# Fitting an antibody to ribosomal protein uL29

Our target is uL29, a protein of the large subunit of the bacterial ribosome. The site is a largely helical surface with an adjoining loop.

Here is the target: MKVGELRELSMQELVERGKELAMELFNLRFQMATGQLSNHTAIKKTKKDIARVKTVLKEKDARRDSAES

And here is our starting antibody Fv: VH: EVQLQQSGPELEKPGASVKISCKASGYIEGEGLMNWVKQSNGKSLEWIGNIPTFSGVTSYNQKFKGRATLTVDKSSSTAYMQLKSLTSEDSAVYYCARIELGGRLRIYWGQGTTLTVSS VL: DIQMTQSPASLSASVGETVTITCRASKNIKRSVAWYQQKQGKSPQLLVYNANTLGEGVPSRFSGSGSGTQFSLKINSLQPEDFGSYYCQHLDYYLSTFGGGTKLEIK

Modelled complex:
């Protein structure tokens, strides 16, 4: 998902999306470790998506803090 | 090196509920998956379910769904397994087992909790 | 559900012998098998995962093999400390299934 699409999500939607991505990453790593599947491309993409969600969450927190002060 | 310490033996009557704890201590490497396993008659092993410590999103063996509830308290590094509507068939040793995904797969086991359900 | 059929149910062998325990899965599970040792009164301990990868600290006299539906655990040069029970497991995130176990007694 592109960063622009993530910026359109609410704080709550981003937190929920982050949890979903963390579960997806853990499942991919579990499948690789247990010999079910090896999908390095999916792992790399999921890690990038997690980083994008964290970045957008920081942006929204900074704007929210400014609006409250 | 992770150590798992389970709560002590339980004696219950049919129809009651029990809650078994599993506290993790020591050096914990990253995200973990807590599993719960039942051992009947010192022999048969059955998987009850799992709970990742980072999300709390559980998976259950259908045999135990609706009776077993898995939870985690991240602040105390403690996982819990609650089993309700007990029958004598629930008499067993219950283990927690934590799977860690590092460079190698590691599995740490608790010492077991004996549950006796009798009239 | 995946069923794991483990054999034999019990086995007697002498120190120094080589033994093999087998496990058959009801469906193709690729390499998703783990093996455990459980000494009497103790928790299970991981021996092998991913069918043939030794767990940390496990002696090299233990080895696992197989893929698909047929799997084996082999113990070379049996030692007195090897007696106990052995279990195979289909190790899956959403539903794990254990074999019935093998009790290994040393003559």
């Amino acid at each position: 998902m592109k960063v622009g699409e993530l910026r359109e999500l609410s704080m709550q939607e981003l937190v929920e999306r982050g949890k979903e991505l963390a579960m997806e990453l853990f499942n991919l790593r579990f499948q690789m470790a247990t010999g079910q599947l090896s999908n390095h491309t999916a792992i790399k993409k999921t890690k990038k998506d997690i980083a994008r969600v964290k970045t957008v969450l920081k942006e929204k927190d900074a704007r929210r803090d400014s609006a409250e002060s | 090196e992770v150590q798992l310490q389970q709560s002590g033996p339980e004696l219950e009557k049919p129809g009651a509920s029990v809650k078994i704890s599993c506290k993790a201590s020591g050096y914990i490497e990253g995200e973990g998956l807590m599993n719960w396993v039942k051992q009947s008659n010192g022999k048969s092993l059955e998987w009850i379910g799992n709970i990742p410590t980072f999300s709390g999103v559980t998976s259950y063996n259908q045999k135990f769904k609706g009776r077993a509830t898995l939870t985690v308290d991240k602040s105390s590094s403690t996982a819990y397994m609650q089993l309700k509507s007990l029958t004598s068939e629930d008499s067993a040793v219950y283990y927690c087992a934590r799977i860690e995904l590092g460079g190698r797969l590691r599995i740490y086991w608790g010492q077991g909790t004996t549950l006796t359900v009798s009239s | 559900d995946i069923q794991m059929t483990q054999s034999p149910a019990s086995l007697s062998a002498s120190v120094g012998e080589t033994v093999t325990i087998t496990c058959r899965a009801s469906k193709n599970i690729k390499r998703s098998v783990a093996w455990y040792q459980q000494k009497q009164g103790k928790s299970p301990q991981l021996l092998v995962y991913n069918a043939n990868t030794l767990g940390e600290g496990v002696p090299s006299r233990f080895s696992g093999s197989g893929s698909g539906t047929q799997f084996s655990l082999k113990i070379n040069s049996l030692q007195p400390e090897d007696f106990g029970s052995y279990y195979c497991q289909h190790l899956d995130y959403y539903l794990s299934t254990f074999g019935g176990g093998t009790k290994l007694e040393i003559k």

No experiment stands behind these structures or binding outcomes; all are predictions. Numbering runs sequentially along each chain. Antibody residues carry the label VH or VL, and unlabelled ones are the target's.

The helix presents the hydrophobic side chains of Met23, Phe26 and Phe30. At the start, VH Pro52 and VH Phe54 lie against Met23, VH Leu33 and VH Leu101 cover the phenylalanines, and VL Tyr93 spans the patch.

## 1. VH Pro52→Leu and VL Tyr93→Leu

Together, VH Pro52→Leu and VL Tyr93→Leu are predicted to favor binding. In CDR-H2, proline meets only Met23, whereas leucine also reaches Ala22 and Phe26. In CDR-L3, the other leucine keeps Phe26 and Phe30 and trades Met23 for Asn27. The pose shifts, bringing VH Leu105 onto Phe30 and taking VH Phe54 off the helix. Better hydrophobic fit is a plausible reason, though we cannot divide the credit. This mutant becomes the incumbent, our best design so far.

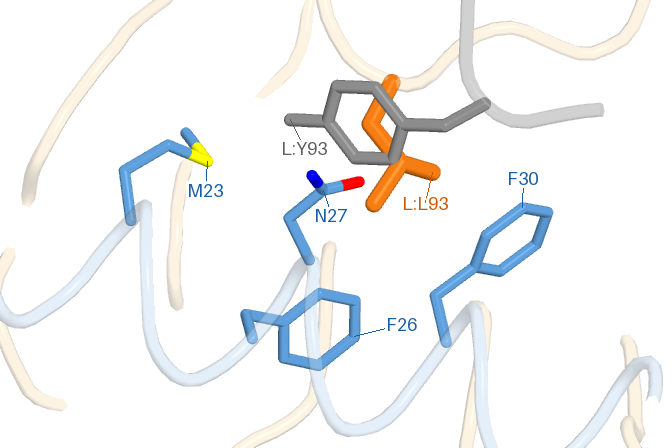
VL Tyr93→Leu, with the old side chain gray, the new one orange, and target Met23, Phe26, Asn27 and Phe30 blue. The close-ups each come from a single predicted structure, whose polar contacts are dashed; the description keeps to bonds found in a majority of the models.

## 2. VH Leu33→Val and VH Val57→Trp

The mutant with VH Leu33→Val and VH Val57→Trp is predicted to bind less tightly than the incumbent. The valine in CDR-H1 keeps Phe26 and adds Phe30, but the tryptophan in CDR-H2 gives up Lys19, retaining only Met23. VH Leu52 also loses Ala22, and VH Ile99 loses Phe26. Perhaps the bulky indole unsettles the surrounding packing. We keep neither mutation.

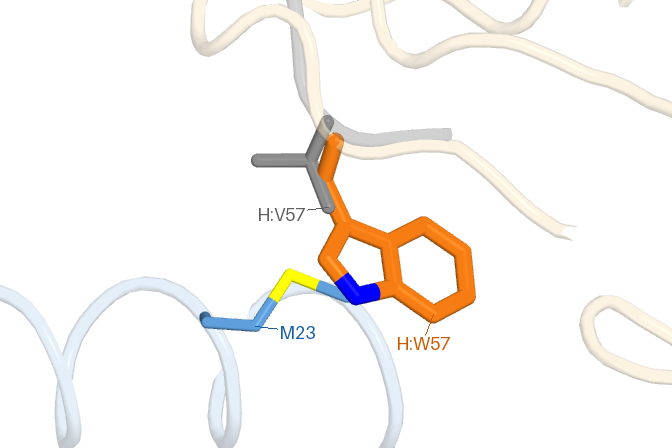
VH Val57→Trp beside target Met23, with the old binder laid onto the new pose.

## 3. VH Glu31→Met and VH Gly102→Tyr

We modify the binder through VH Glu31→Met and VH Gly102→Tyr, and its computed affinity falls sharply. In the incumbent, the glutamate only grazes Phe26 and Arg29, and the CDR-H3 glycine grazes Ala33. The mutant cannot be placed reliably, so we have no new contacts to read. Losing glycine might restrict the loop's shape, but that is conjecture. The incumbent stays.

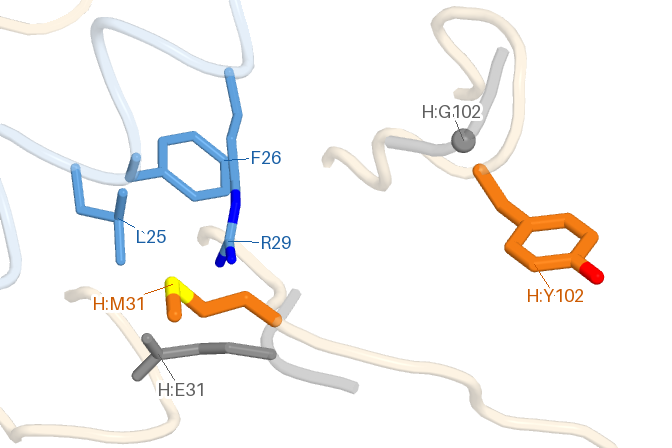
VH Glu31→Met and VH Gly102→Tyr, with target Leu25, Phe26 and Arg29.

## 4. VH Leu52→Phe and VL Ser32→Lys

With VH Leu52→Phe and VL Ser32→Lys, affinity is expected to stay about where it is. The phenylalanine holds Met23 and Phe26 but loses Ala22, while the lysine in CDR-L1 rests against Gln36, which serine only brushes. As the pose shifts, VH Phe54 returns to the helix and VL Asn50 loses its hydrogen bond to the Thr34 backbone. Gains and losses seem to cancel, and we keep the incumbent.

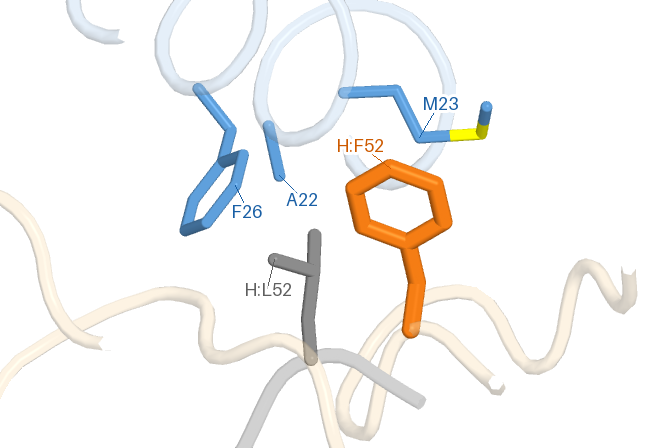
VH Leu52→Phe, with target Ala22, Met23 and Phe26.

## 5. VH Arg104→Trp and VL Tyr94→Leu

For VH Arg104→Trp with VL Tyr94→Leu, predicted affinity is similar to the incumbent's. Arginine and tryptophan alike hardly reach Ala33, so the new ring finds little to cover. The leucine preserves tyrosine's contact with Met23 but drops Asn27, apparently at little net cost. Neither mutation goes forward.

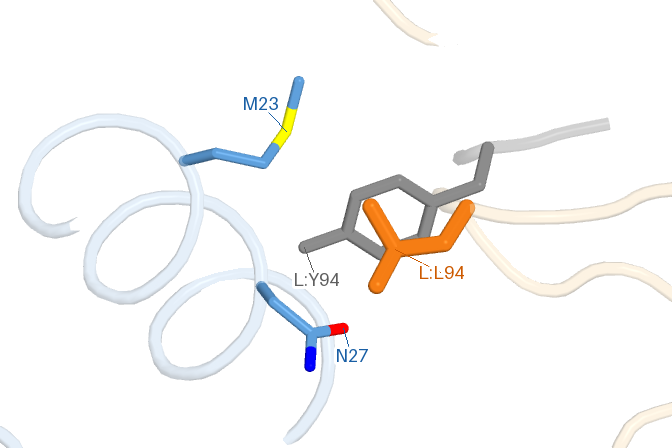
VL Tyr94→Leu, with target Met23 and Asn27.

## 6. VH Leu52→Lys and VH Ser55→Ala

Pairing VH Leu52→Lys with VH Ser55→Ala is roughly neutral for predicted binding. Lysine's long hydrocarbon stem can stand in for leucine against Met23 and Phe26, and its tip hydrogen-bonds to Asn27. The alanine skims Met23, where serine skims Ala22. But the pose moves, and packing is lost at Ala22 and between VH Leu105 and Phe30, which may offset the new bond. The incumbent remains.

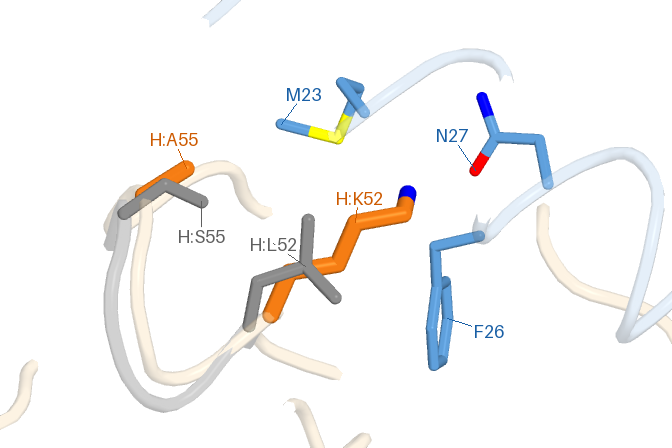
VH Leu52→Lys and VH Ser55→Ala near target Met23, Phe26 and Asn27, with the old binder laid onto the new pose.

## 7. VH Glu31→Ile and VH Ile99→Leu

The mutant carrying VH Glu31→Ile and VH Ile99→Leu is modelled as binding far less tightly than the incumbent. Yet the new isoleucine settles against Phe26, which glutamate only grazes, and the leucine in CDR-H3 keeps Phe26 while adding Phe30. The contacts do not explain this result, and we discard the pair.

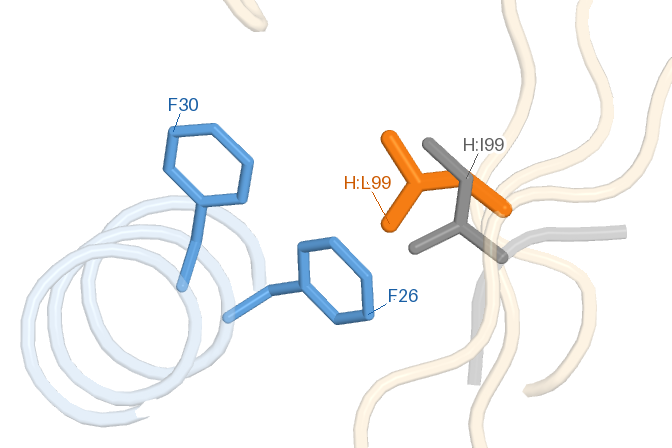
VH Ile99→Leu, with target Phe26 and Phe30.

## 8. VH Val57→Ala and VL Leu91→His

Now the binder changes through VH Val57→Ala and VL Leu91→His, and its predicted affinity rises. The partners are unchanged: alanine still meets Lys19 and Met23, and histidine still meets Phe30. The smaller side chain may sit more comfortably against the helix, or the histidine ring may suit its aromatic neighbor. Both mutations enter the new incumbent.

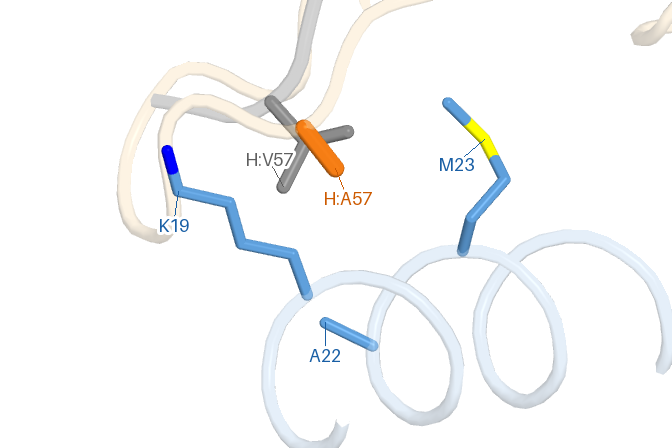
VH Val57→Ala, with target Lys19, Ala22 and Met23.

## 9. VH Leu33→Arg and VH Leu52→Met

Given VH Leu33→Arg and VH Leu52→Met, affinity is expected to decrease greatly. Both leucines cover Met23 and Phe26 in the incumbent, and the mutant yields no dependable pose. Putting arginine's charge into that hydrophobic patch is a plausible cause, although we cannot clear the methionine. Both leucines stay.

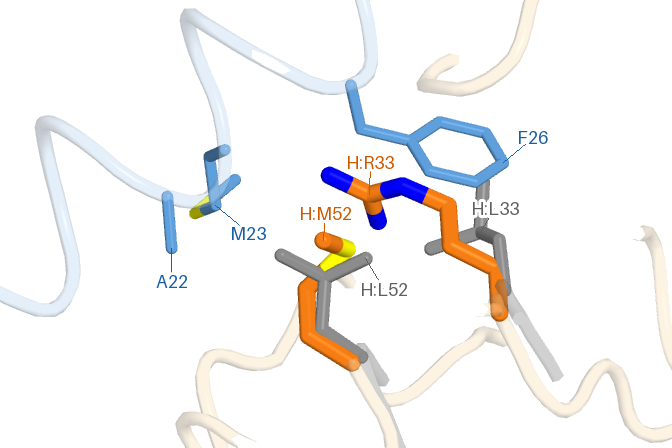
VH Leu52→Met and VH Leu33→Arg, with target Ala22, Met23 and Phe26.

## 10. VH Leu33→Trp and VL Leu93→Tyr

For VH Leu33→Trp with VL Leu93→Tyr, computed affinity is lower than the incumbent's. Tryptophan extends beyond Met23 and Phe26 to Asn27 and Phe30. The restored tyrosine, however, leaves both phenylalanines and lies on Met23 and Asn27, which its neighbor VL Tyr94 loses. The large rings may be competing for the same surface. We take neither forward.

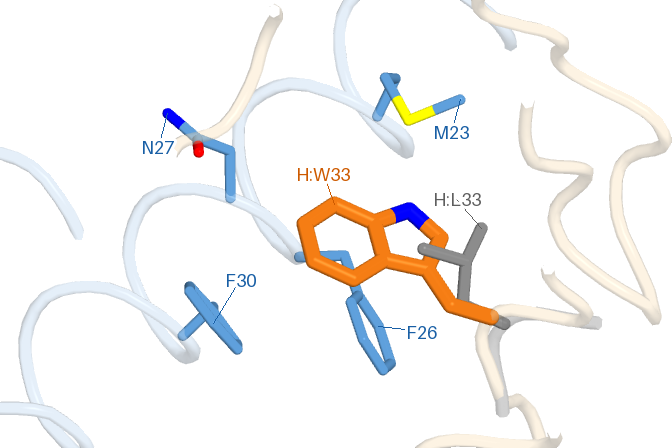
VH Leu33→Trp, with target Met23, Phe26, Asn27 and Phe30.

## 11. VH Gly56→Met and VL Tyr49→Gln

VH Gly56→Met with VL Tyr49→Gln is predicted to be about neutral for binding. Methionine, like glycine, scarcely reaches Lys19. In the VL framework, tyrosine's packing against Thr34 gives way to glutamine's glancing contact with Ala33 and Thr34. These edges of the interface appear tolerant, and the incumbent is unchanged.

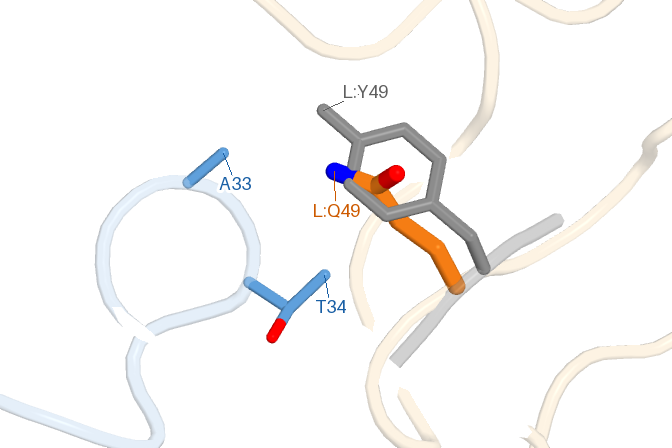
VL Tyr49→Gln, with target Ala33 and Thr34.

## 12. VH Leu52→Pro and VL Leu93→Tyr

The mutant with VH Leu52→Pro and VL Leu93→Tyr is predicted to bind much less tightly than the incumbent. It restores the starting residues, removing one leucine from Ala22, Met23 and Phe26 and the other from Phe26, Asn27 and Phe30. No trustworthy pose emerges. That supports keeping the leucine pair, without telling us which matters more.

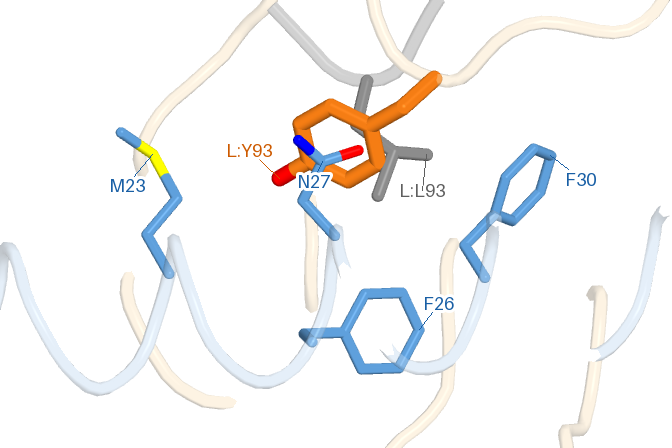
VL Leu93→Tyr, with target Met23, Phe26, Asn27 and Phe30.

## 13. VH Gly32→Ala and VH Ala57→Ser

We alter the binder through VH Gly32→Ala and VH Ala57→Ser, and modelled affinity holds roughly steady. VH position 32 remains at the fringe of Phe26. Serine keeps alanine's packing against Lys19 and Met23 and adds a hydrogen bond to the Lys19 backbone. That bond may merely repay the cost of taking a hydroxyl out of water. We stay with the incumbent.

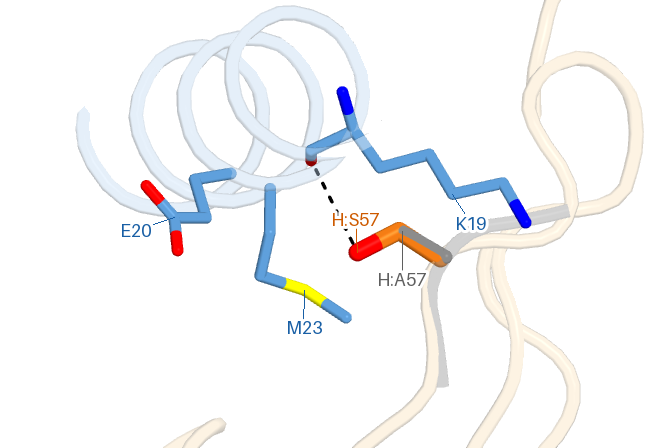
VH Ala57→Ser, with target Lys19, Glu20 and Met23.

## 14. VH Gly30→Asp, VH Ile107→Glu and VL Leu95→Ala

With VH Gly30→Asp, VH Ile107→Glu and VL Leu95→Ala, affinity is expected to increase. None of these CDR positions touches the target consistently, before or after. Elsewhere, VH Glu31 settles onto Phe26, while VH Leu101 loses its backbone hydrogen bond to Arg29. These contacts offer no clear explanation; loop shape, or attraction between the added acids and the target's basic residues, might contribute. This mutant becomes the incumbent.

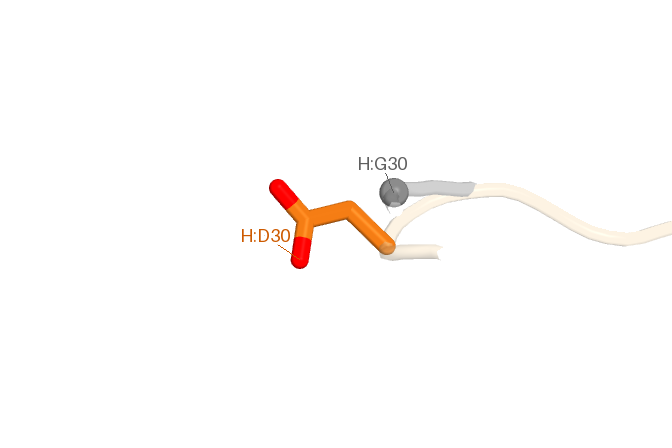
VH Gly30→Asp, with no target residue close enough to be drawn.

## 15. VH Leu52→Tyr and VL Tyr94→Pro

For VH Leu52→Tyr with VL Tyr94→Pro, predicted affinity is lower than the incumbent's. The new tyrosine keeps Met23 and Phe26 and hydrogen-bonds to Asn27, but loses Ala22. Proline abandons the contacts VL Tyr94 makes with Met23 and Asn27. The pose shifts, returning VH Phe54 to the helix while separating VH Leu33 from Met23 and VH Ala57 from Lys19. The losses seem to outweigh the gains, so the incumbent stands.

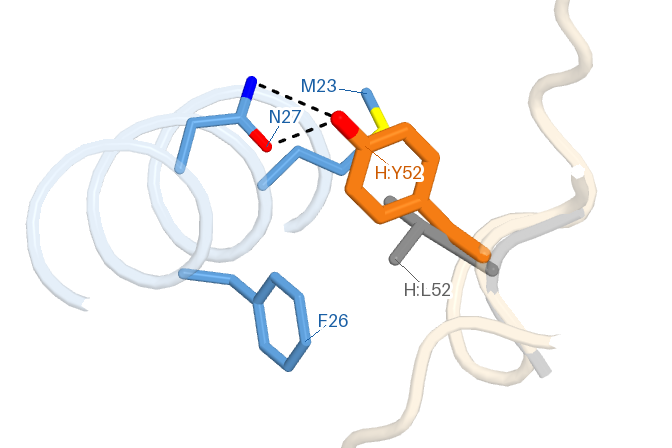
VH Leu52→Tyr near target Met23, Phe26 and Asn27, with the old binder laid onto the new pose.

## What uL29 wants from a binder

Our best design overall is mutant 14, which also inherits the mutations of mutants 1 and 8. It is predicted to bind far better than the start, with moderate confidence in the modelled interface.

Here is its sequence: VH: EVQLQQSGPELEKPGASVKISCKASGYIEDEGLMNWVKQSNGKSLEWIGNILTFSGATSYNQKFKGRATLTVDKSSSTAYMQLKSLTSEDSAVYYCARIELGGRLREYWGQGTTLTVSS VL: DIQMTQSPASLSASVGETVTITCRASKNIKRSVAWYQQKQGKSPQLLVYNANTLGEGVPSRFSGSGSGTQFSLKINSLQPEDFGSYYCQHHDLYASTFGGGTKLEIK

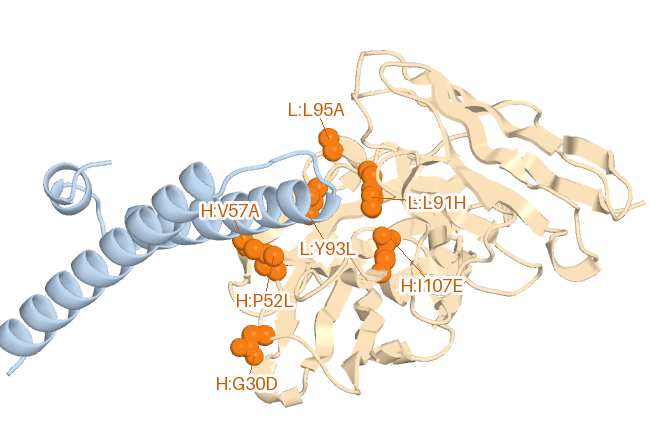
The whole final complex, with the target pale blue, the binder pale orange, and side chains that differ from the start as orange spheres.

The predictions favor medium-sized aliphatic side chains over the target's Met23, Phe26 and Phe30. VH Leu52 and VL Leu93 have the clearest support, as a pair, and VH Leu33, VH Ile99, VH Leu101 and VH Leu105 complete the cover. Around them, the favored design combines a small residue at VH position 57, facing Lys19 and Met23, with VL His91 against Phe30 and VL Asn50 hydrogen-bonded to the Thr34 backbone. Acidic residues outside the contact surface may help too.

Because the mutations come in groups, our cautions are tentative. The predictions disfavor combinations that put charge or great bulk at VH position 33, tryptophan at VH position 57, or proline at VH position 52 or VL position 94. Both mutants that make VH Glu31 hydrophobic also fare badly. Extra contacts or hydrogen bonds are no guarantee of a predicted gain, so preserve the hydrophobic fit along the helix first.